# Fitting an antibody Fv to an oxidized purine nucleoside triphosphate hydrolase

This site on the oxidized purine nucleoside triphosphate hydrolase of an uncultured bacterium posed a mixed chemical problem. Acidic and basic side chains lay among aromatic rings, methionines and glycine-containing loops, so a binder had to cover nonpolar surface without stranding charges. All structures and binding effects here were computed, not measured, and may be mistaken.

Target sequence: MNKKITTLCLINKNGKVLLGMKKRGFGEGRWNGFGGKVHDGETIEETAMREIKEEAGITPIGMKKFGVILFKFKENGLEGNPDIEVNIFGASDFKGEITESEEMRPMWFAHGDIPFEDMWPDDKYWVSMFLAGKTFKGEFVFDDINTIISHDLEEVESL

Starting Fv: VH: QVQLVQSGAEVKKPGASVKLSCKASGYTFTYYYIHWVRQAPGQSLEWLGWINAYKGETQYSQKFQDRVTITRDTSARTSYMELSSLRSGDTAVYFCARSPFFPKSYPLNYWGKGTLVTVSS VL: DIQMTQSPDSLAVSLGERATINCKSSQSLRRENSPFSRLAWYQQKPGQPPKVLIYWARLRQSGVPDRFSASGSGTDFTLTISSLQAADVAVYYCHQGYSTPLTFGQGTKVEIK

Residues are numbered sequentially along each chain, not by an antibody convention. Each variant was built on and compared with the reference, the best design up to that point.

## 1. Heavy-chain 102

With heavy-chain Phe102→Lys, predicted affinity rose, and the variant became the reference. The CDR-H3 phenylalanine had lain against target Gly29, Arg30, Ile145 and Asn146, whereas lysine reached target Asp118. A positive charge near that carboxylate probably outweighed the lost packing, which included light-chain contacts with target Phe109 and Met21.

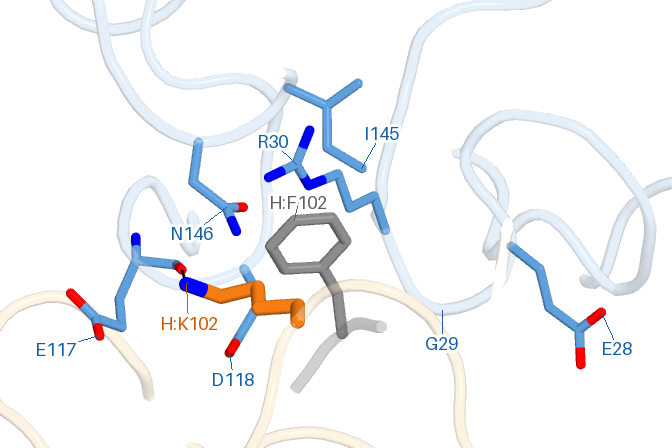
Heavy-chain Phe102→Lys near target Gly29, Arg30, Asp118, Ile145 and Asn146, with the old side chain gray, the new one orange and target residues blue. In every panel, a dashed line is a polar contact in that particular model; only those that persist from model to model count as bonds in the text.

## 2. Light-chain 62

Light-chain Ser62→Lys lowered predicted affinity and was dropped. This CDR-L2 position traded a hydrogen bond to target Lys23 for a salt bridge with target Glu102, while light-chain Pro35 regained target Phe109. The new ion pair may not have compensated for placing one lysine near another.

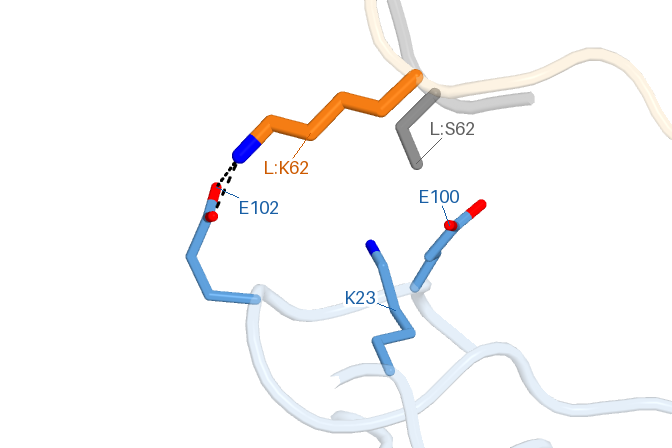
Light-chain Ser62→Lys with target Lys23, Glu100 and Glu102.

## 3. Heavy-chain 101, light-chain 31 and 59

Heavy-chain Phe101→Leu, light-chain Arg31→His and light-chain Leu59→Phe together improved the modelled interface, and all were carried forward. Leu101 kept target Ile145 as its partner, and His31 kept target Glu117. In CDR-L2, Phe59 spread across target Trp31, Arg105 and Met107, where leucine had reached only Arg105. Light-chain contacts with target Pro115 and the Phe116 backbone disappeared. Broader coverage by the ring was a plausible benefit, but no replacement was isolated.

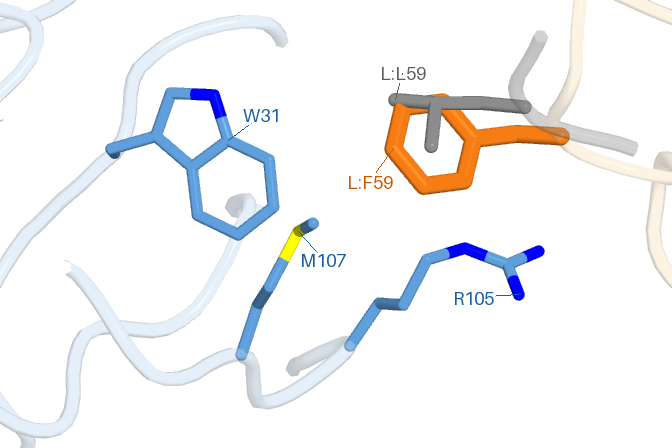
Light-chain Leu59→Phe with target Trp31, Arg105 and Met107.

## 4. Heavy-chain 53

The modelled interface deteriorated with heavy-chain Ala53→Gly, so alanine stayed. Neither residue made steady target contact from this CDR-H2 position. However, heavy-chain Tyr31 and Tyr32 lost their hold on target Gly25, and Tyr32 its packing against target Glu28, despite new contacts with target Asn76 and Gly29. Glycine's flexibility may have unsettled the neighbouring loops.

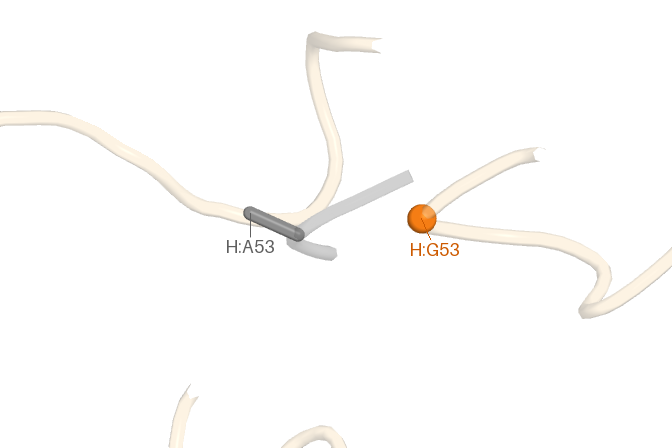
Heavy-chain Ala53→Gly, with no target residue close enough to draw.

## 5. Light-chain 32

Light-chain Glu32→Pro left predicted affinity essentially unchanged, and the reference stood. Neither side chain engaged the target steadily, and heavy-chain Tyr54 gained a contact with target Asn76. CDR-L1 apparently tolerated both the lost charge and the constrained backbone.

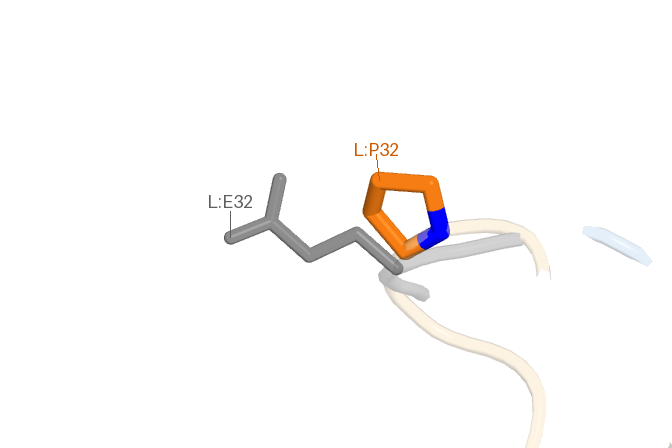
Light-chain Glu32→Pro, with no target residue close enough to draw.

## 6. Heavy-chain 31 and 54, light-chain 59

When heavy-chain Tyr31→Gln, heavy-chain Tyr54→Phe and light-chain Phe59→Tyr were combined, predicted affinity fell sharply, and none was kept. The variant could not be placed reliably on the target. In the reference, Tyr31 had covered target Gly25 and Phe26, Tyr54 had hydrogen-bonded to the backbone of target Gly77 and Leu78, and Phe59 had rested against target Trp31, Arg105 and Met107. Losing a ring, removing a hydroxyl or adding one could each have contributed.

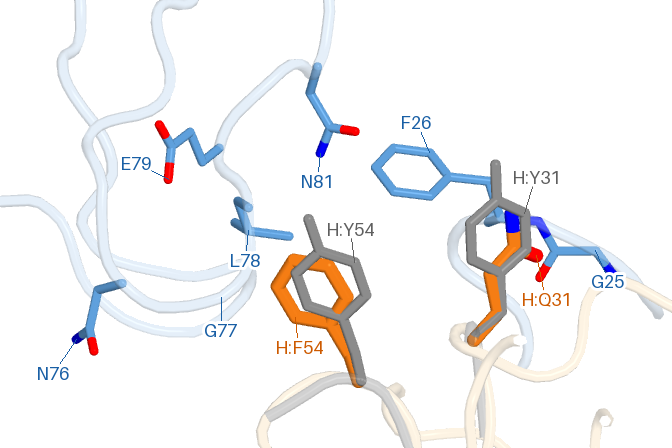
Heavy-chain Tyr54→Phe and Tyr31→Gln, laid onto the earlier pose, near target Gly25, Phe26, Gly77 and Leu78.

## 7. Heavy-chain 98

Predicted affinity fell with heavy-chain Arg98→Pro, which was discarded. Arginine at the base of CDR-H3 had formed a salt bridge with target Glu28, and proline made no lasting contact. Heavy-chain Asn109 also lost its hydrogen bond to Glu28, and heavy-chain Tyr31 left target Gly25. Arginine probably both balanced the carboxylate and supported the polar network around it.

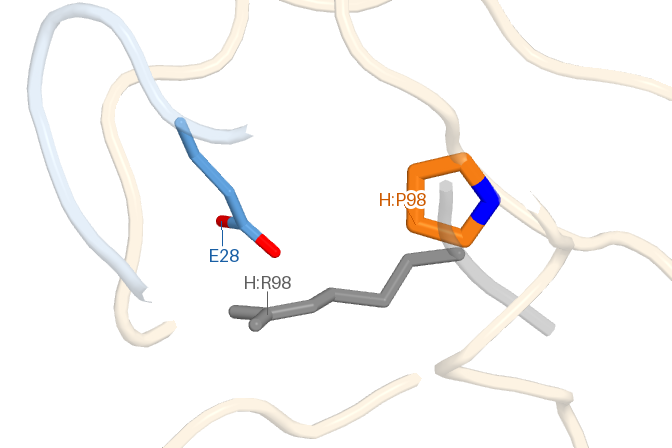
Heavy-chain Arg98→Pro with target Glu28.

## 8. Heavy-chain 101

After heavy-chain Leu101→Tyr, predicted affinity held about level, and leucine remained. Tyrosine preserved the contact with target Ile145, extended to target Asp144 and Asn146, and hydrogen-bonded to Asp144. These additions brought no clear gain, perhaps because the hydrogen bond merely replaced one with water.

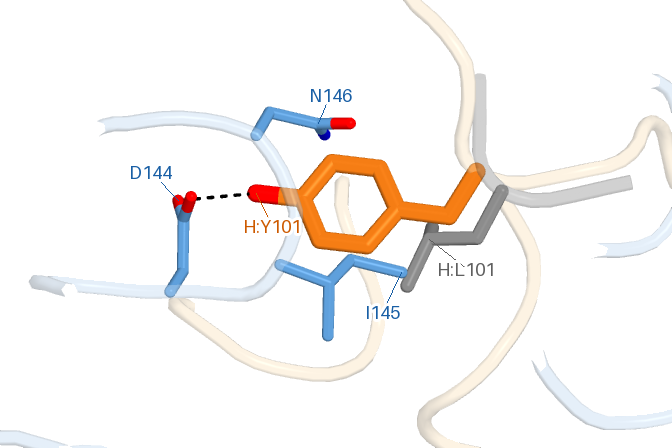
Heavy-chain Leu101→Tyr with target Asp144, Ile145 and Asn146.

## 9. Light-chain 55

Light-chain Tyr55→Met made the modelled interface deteriorate and was not retained. This framework tyrosine had only grazed target Met21 and Arg105, and methionine brushed Met21 alone. Heavy-chain Tyr31 also lost target Gly25. Such faint contacts explained little, though the ring may have braced nearby loops.

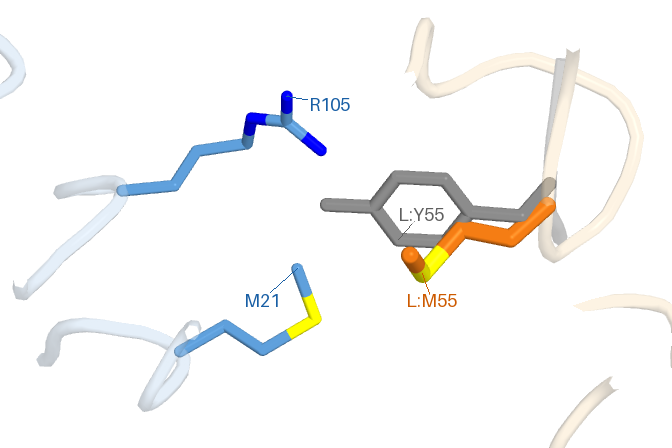
Light-chain Tyr55→Met with target Met21 and Arg105.

## 10. Heavy-chain 31, 54 and 101

The heavy-chain combination Tyr31→Asn, Tyr54→Leu and Leu101→Phe reduced predicted affinity, leaving the reference in place. Asn31 only skimmed the target, where tyrosine had covered Gly25 and Phe26. Leu54 touched target Gly77 and Asp144 but lacked tyrosine's hydrogen bonds to the target backbone. Phe101 moved from target Ile145 to Gly29, Arg30 and Asn146, while heavy-chain Lys102 left target Asp118 for a salt bridge with Glu117. The interface seemed to have shifted, and no single replacement could be blamed.

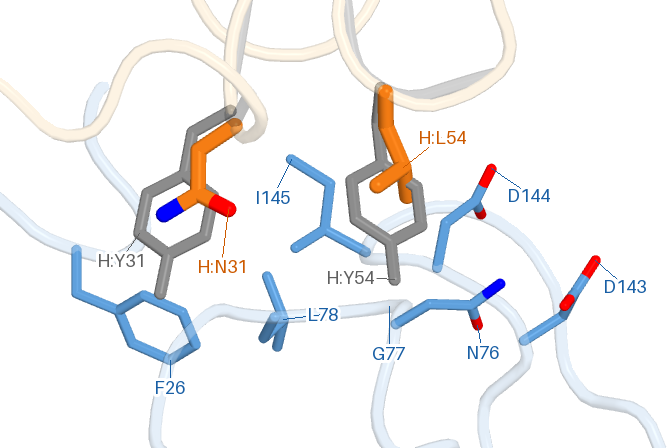
Heavy-chain Tyr54→Leu and Tyr31→Asn near target Phe26, Gly77, Leu78 and Asp144, with the old binder laid onto the new pose.

## 11. Heavy-chain 55

Heavy-chain Lys55→Asp caused a steep fall in predicted affinity and was set aside. The CDR-H2 lysine had lain against target Asp144 and formed a salt bridge with it, whereas aspartate found no steady partner. Heavy-chain Lys102 also lost target Asp118. Reversing the charge probably turned attraction into repulsion near target Asp143 and Asp144.

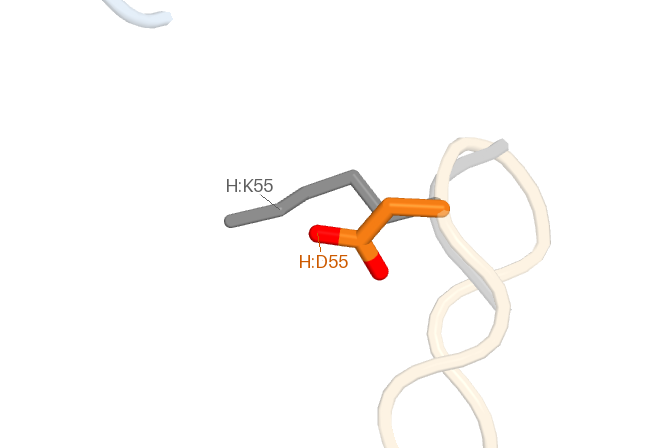
Heavy-chain Lys55→Asp, with the old binder laid onto the new pose and no target residue close enough to draw.

## 12. Heavy-chain 31 and 101, light-chain 38

With heavy-chain Tyr31→Ala, heavy-chain Leu101→Asp and light-chain Arg38→Tyr, the modelled interface deteriorated severely, and the reference stayed. No dependable binding arrangement emerged. The replacements removed the ring beside target Phe26, put a charge where leucine had met target Ile145, and withdrew the CDR-L1 arginine paired with target Asp118. Each was a plausible cost, but their shares could not be separated.

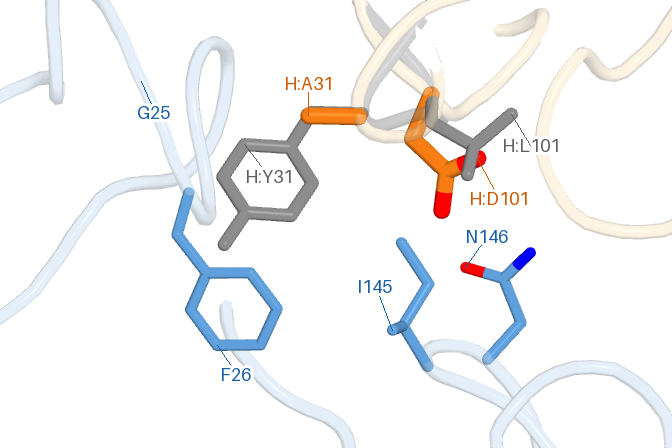
Heavy-chain Tyr31→Ala and Leu101→Asp, laid onto the earlier pose, near target Gly25, Phe26, Ile145 and Asn146.

## 13. Light-chain 36

Predicted affinity dropped sharply with light-chain Phe36→Tyr, so phenylalanine was kept. Its ring, in CDR-L1, had nestled against target Trp31, Met107 and Phe109, but tyrosine retained only Trp31. Heavy-chain Tyr31 lost target Gly25 as well. The added hydroxyl was probably too bulky or too polar for this hydrophobic patch.

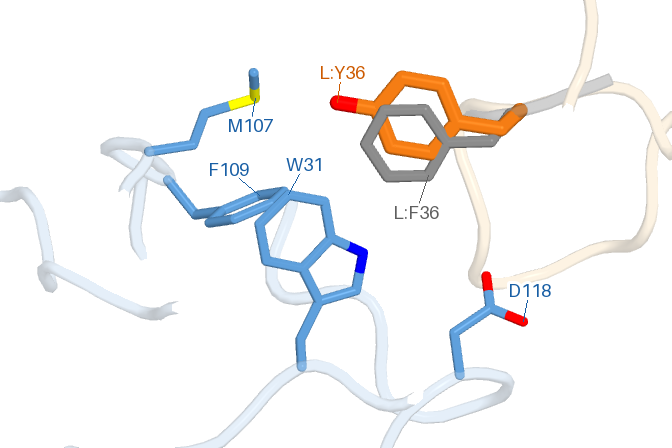
Light-chain Phe36→Tyr with target Trp31, Met107, Phe109 and Asp118.

## 14. Heavy-chain 54, light-chain 32 and 58

Combining heavy-chain Tyr54→Trp, light-chain Glu32→Pro and light-chain Arg58→Ser raised predicted affinity and gave a new reference. Trp54 exchanged tyrosine's hydrogen bonds to target Gly77 and Leu78 for packing against target Phe26, Phe73, Asn76 and Asp144. Pro32, neutral when tried alone, still had no steady partner, and Ser58 gave up arginine's glancing contact with target Met107. Heavy-chain Tyr31 lost target Gly25 here too, so that contact appeared dispensable. The larger aromatic surface was an attractive explanation, but tryptophan was not tested alone.

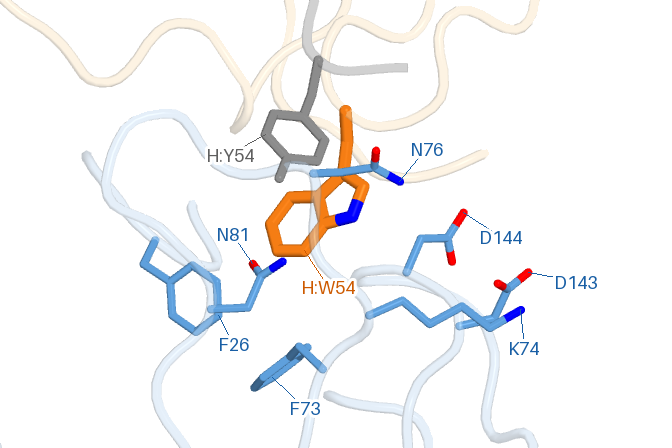
Heavy-chain Tyr54→Trp with target Phe26, Phe73, Asn76 and Asp144.

## 15. Heavy-chain 29, 31 and 101

Heavy-chain Phe29→Trp, Tyr31→His and Leu101→Arg together brought a large fall in predicted affinity, and none was adopted. Position 29 remained without a steady target contact, and His31 still met target Phe26. Arg101 stayed against target Ile145 but lost leucine's backbone hydrogen bond to target Arg30. Heavy-chain Trp54 slid from target Phe26 and Phe73 toward Gly77. That displacement may have mattered, though its cause was unresolved.

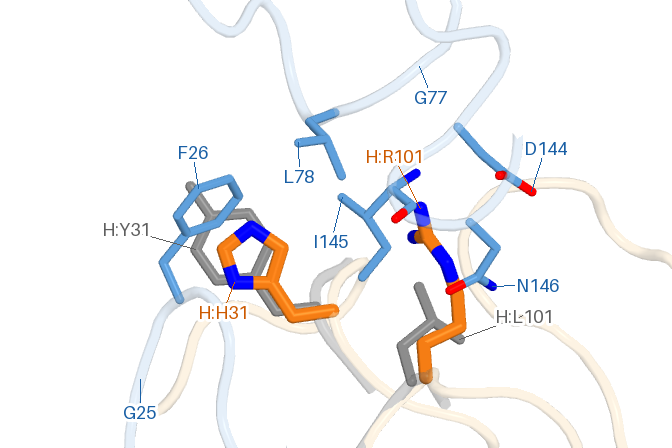
Heavy-chain Leu101→Arg and Tyr31→His near target Phe26, Asp144, Ile145 and Asn146.

## What this target wants from a binder

The best design was variant 14, with a confidently modelled interface and predicted affinity far above the start. It carried heavy-chain Trp54, Leu101 and Lys102, and light-chain His31, Pro32, Ser58 and Phe59.

Final Fv: VH: QVQLVQSGAEVKKPGASVKLSCKASGYTFTYYYIHWVRQAPGQSLEWLGWINAWKGETQYSQKFQDRVTITRDTSARTSYMELSSLRSGDTAVYFCARSPLKPKSYPLNYWGKGTLVTVSS VL: DIQMTQSPDSLAVSLGERATINCKSSQSLRHPNSPFSRLAWYQQKPGQPPKVLIYWASFRQSGVPDRFSASGSGTDFTLTISSLQAADVAVYYCHQGYSTPLTFGQGTKVEIK

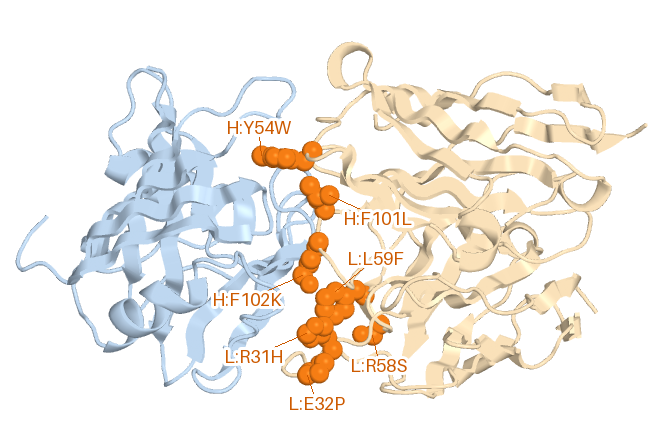
The final complex, with the target pale blue, the binder pale orange and side chains differing from the start as orange spheres.

The predictions favored positive charges facing the target's carboxylates: heavy-chain Arg98 at Glu28, heavy-chain Lys55 at Asp143 and Asp144, and heavy-chain Lys102 at Asp118. Light-chain Arg38 also paired with Asp118, and heavy-chain Tyr32 and Asn109 hydrogen-bonded to Glu28.

They also favored aromatic cover for the nonpolar surfaces. Light-chain Phe36, Trp56 and Phe59 surrounded target Trp31 and its neighbours, while heavy-chain Tyr31 and Trp54 met target Phe26. Only Phe36 among these was tested alone, although every combination replacing Tyr31 fared worse. Beside target Ile145, leucine and tyrosine served about equally at heavy-chain 101.

The clearest things to avoid, on these predictions, were an acid at heavy-chain 55 and a hydroxyl on light-chain Phe36. Smaller penalties followed proline at heavy-chain 98, glycine at heavy-chain 53, methionine at light-chain 55 and lysine at light-chain 62, even though that lysine made a new salt bridge.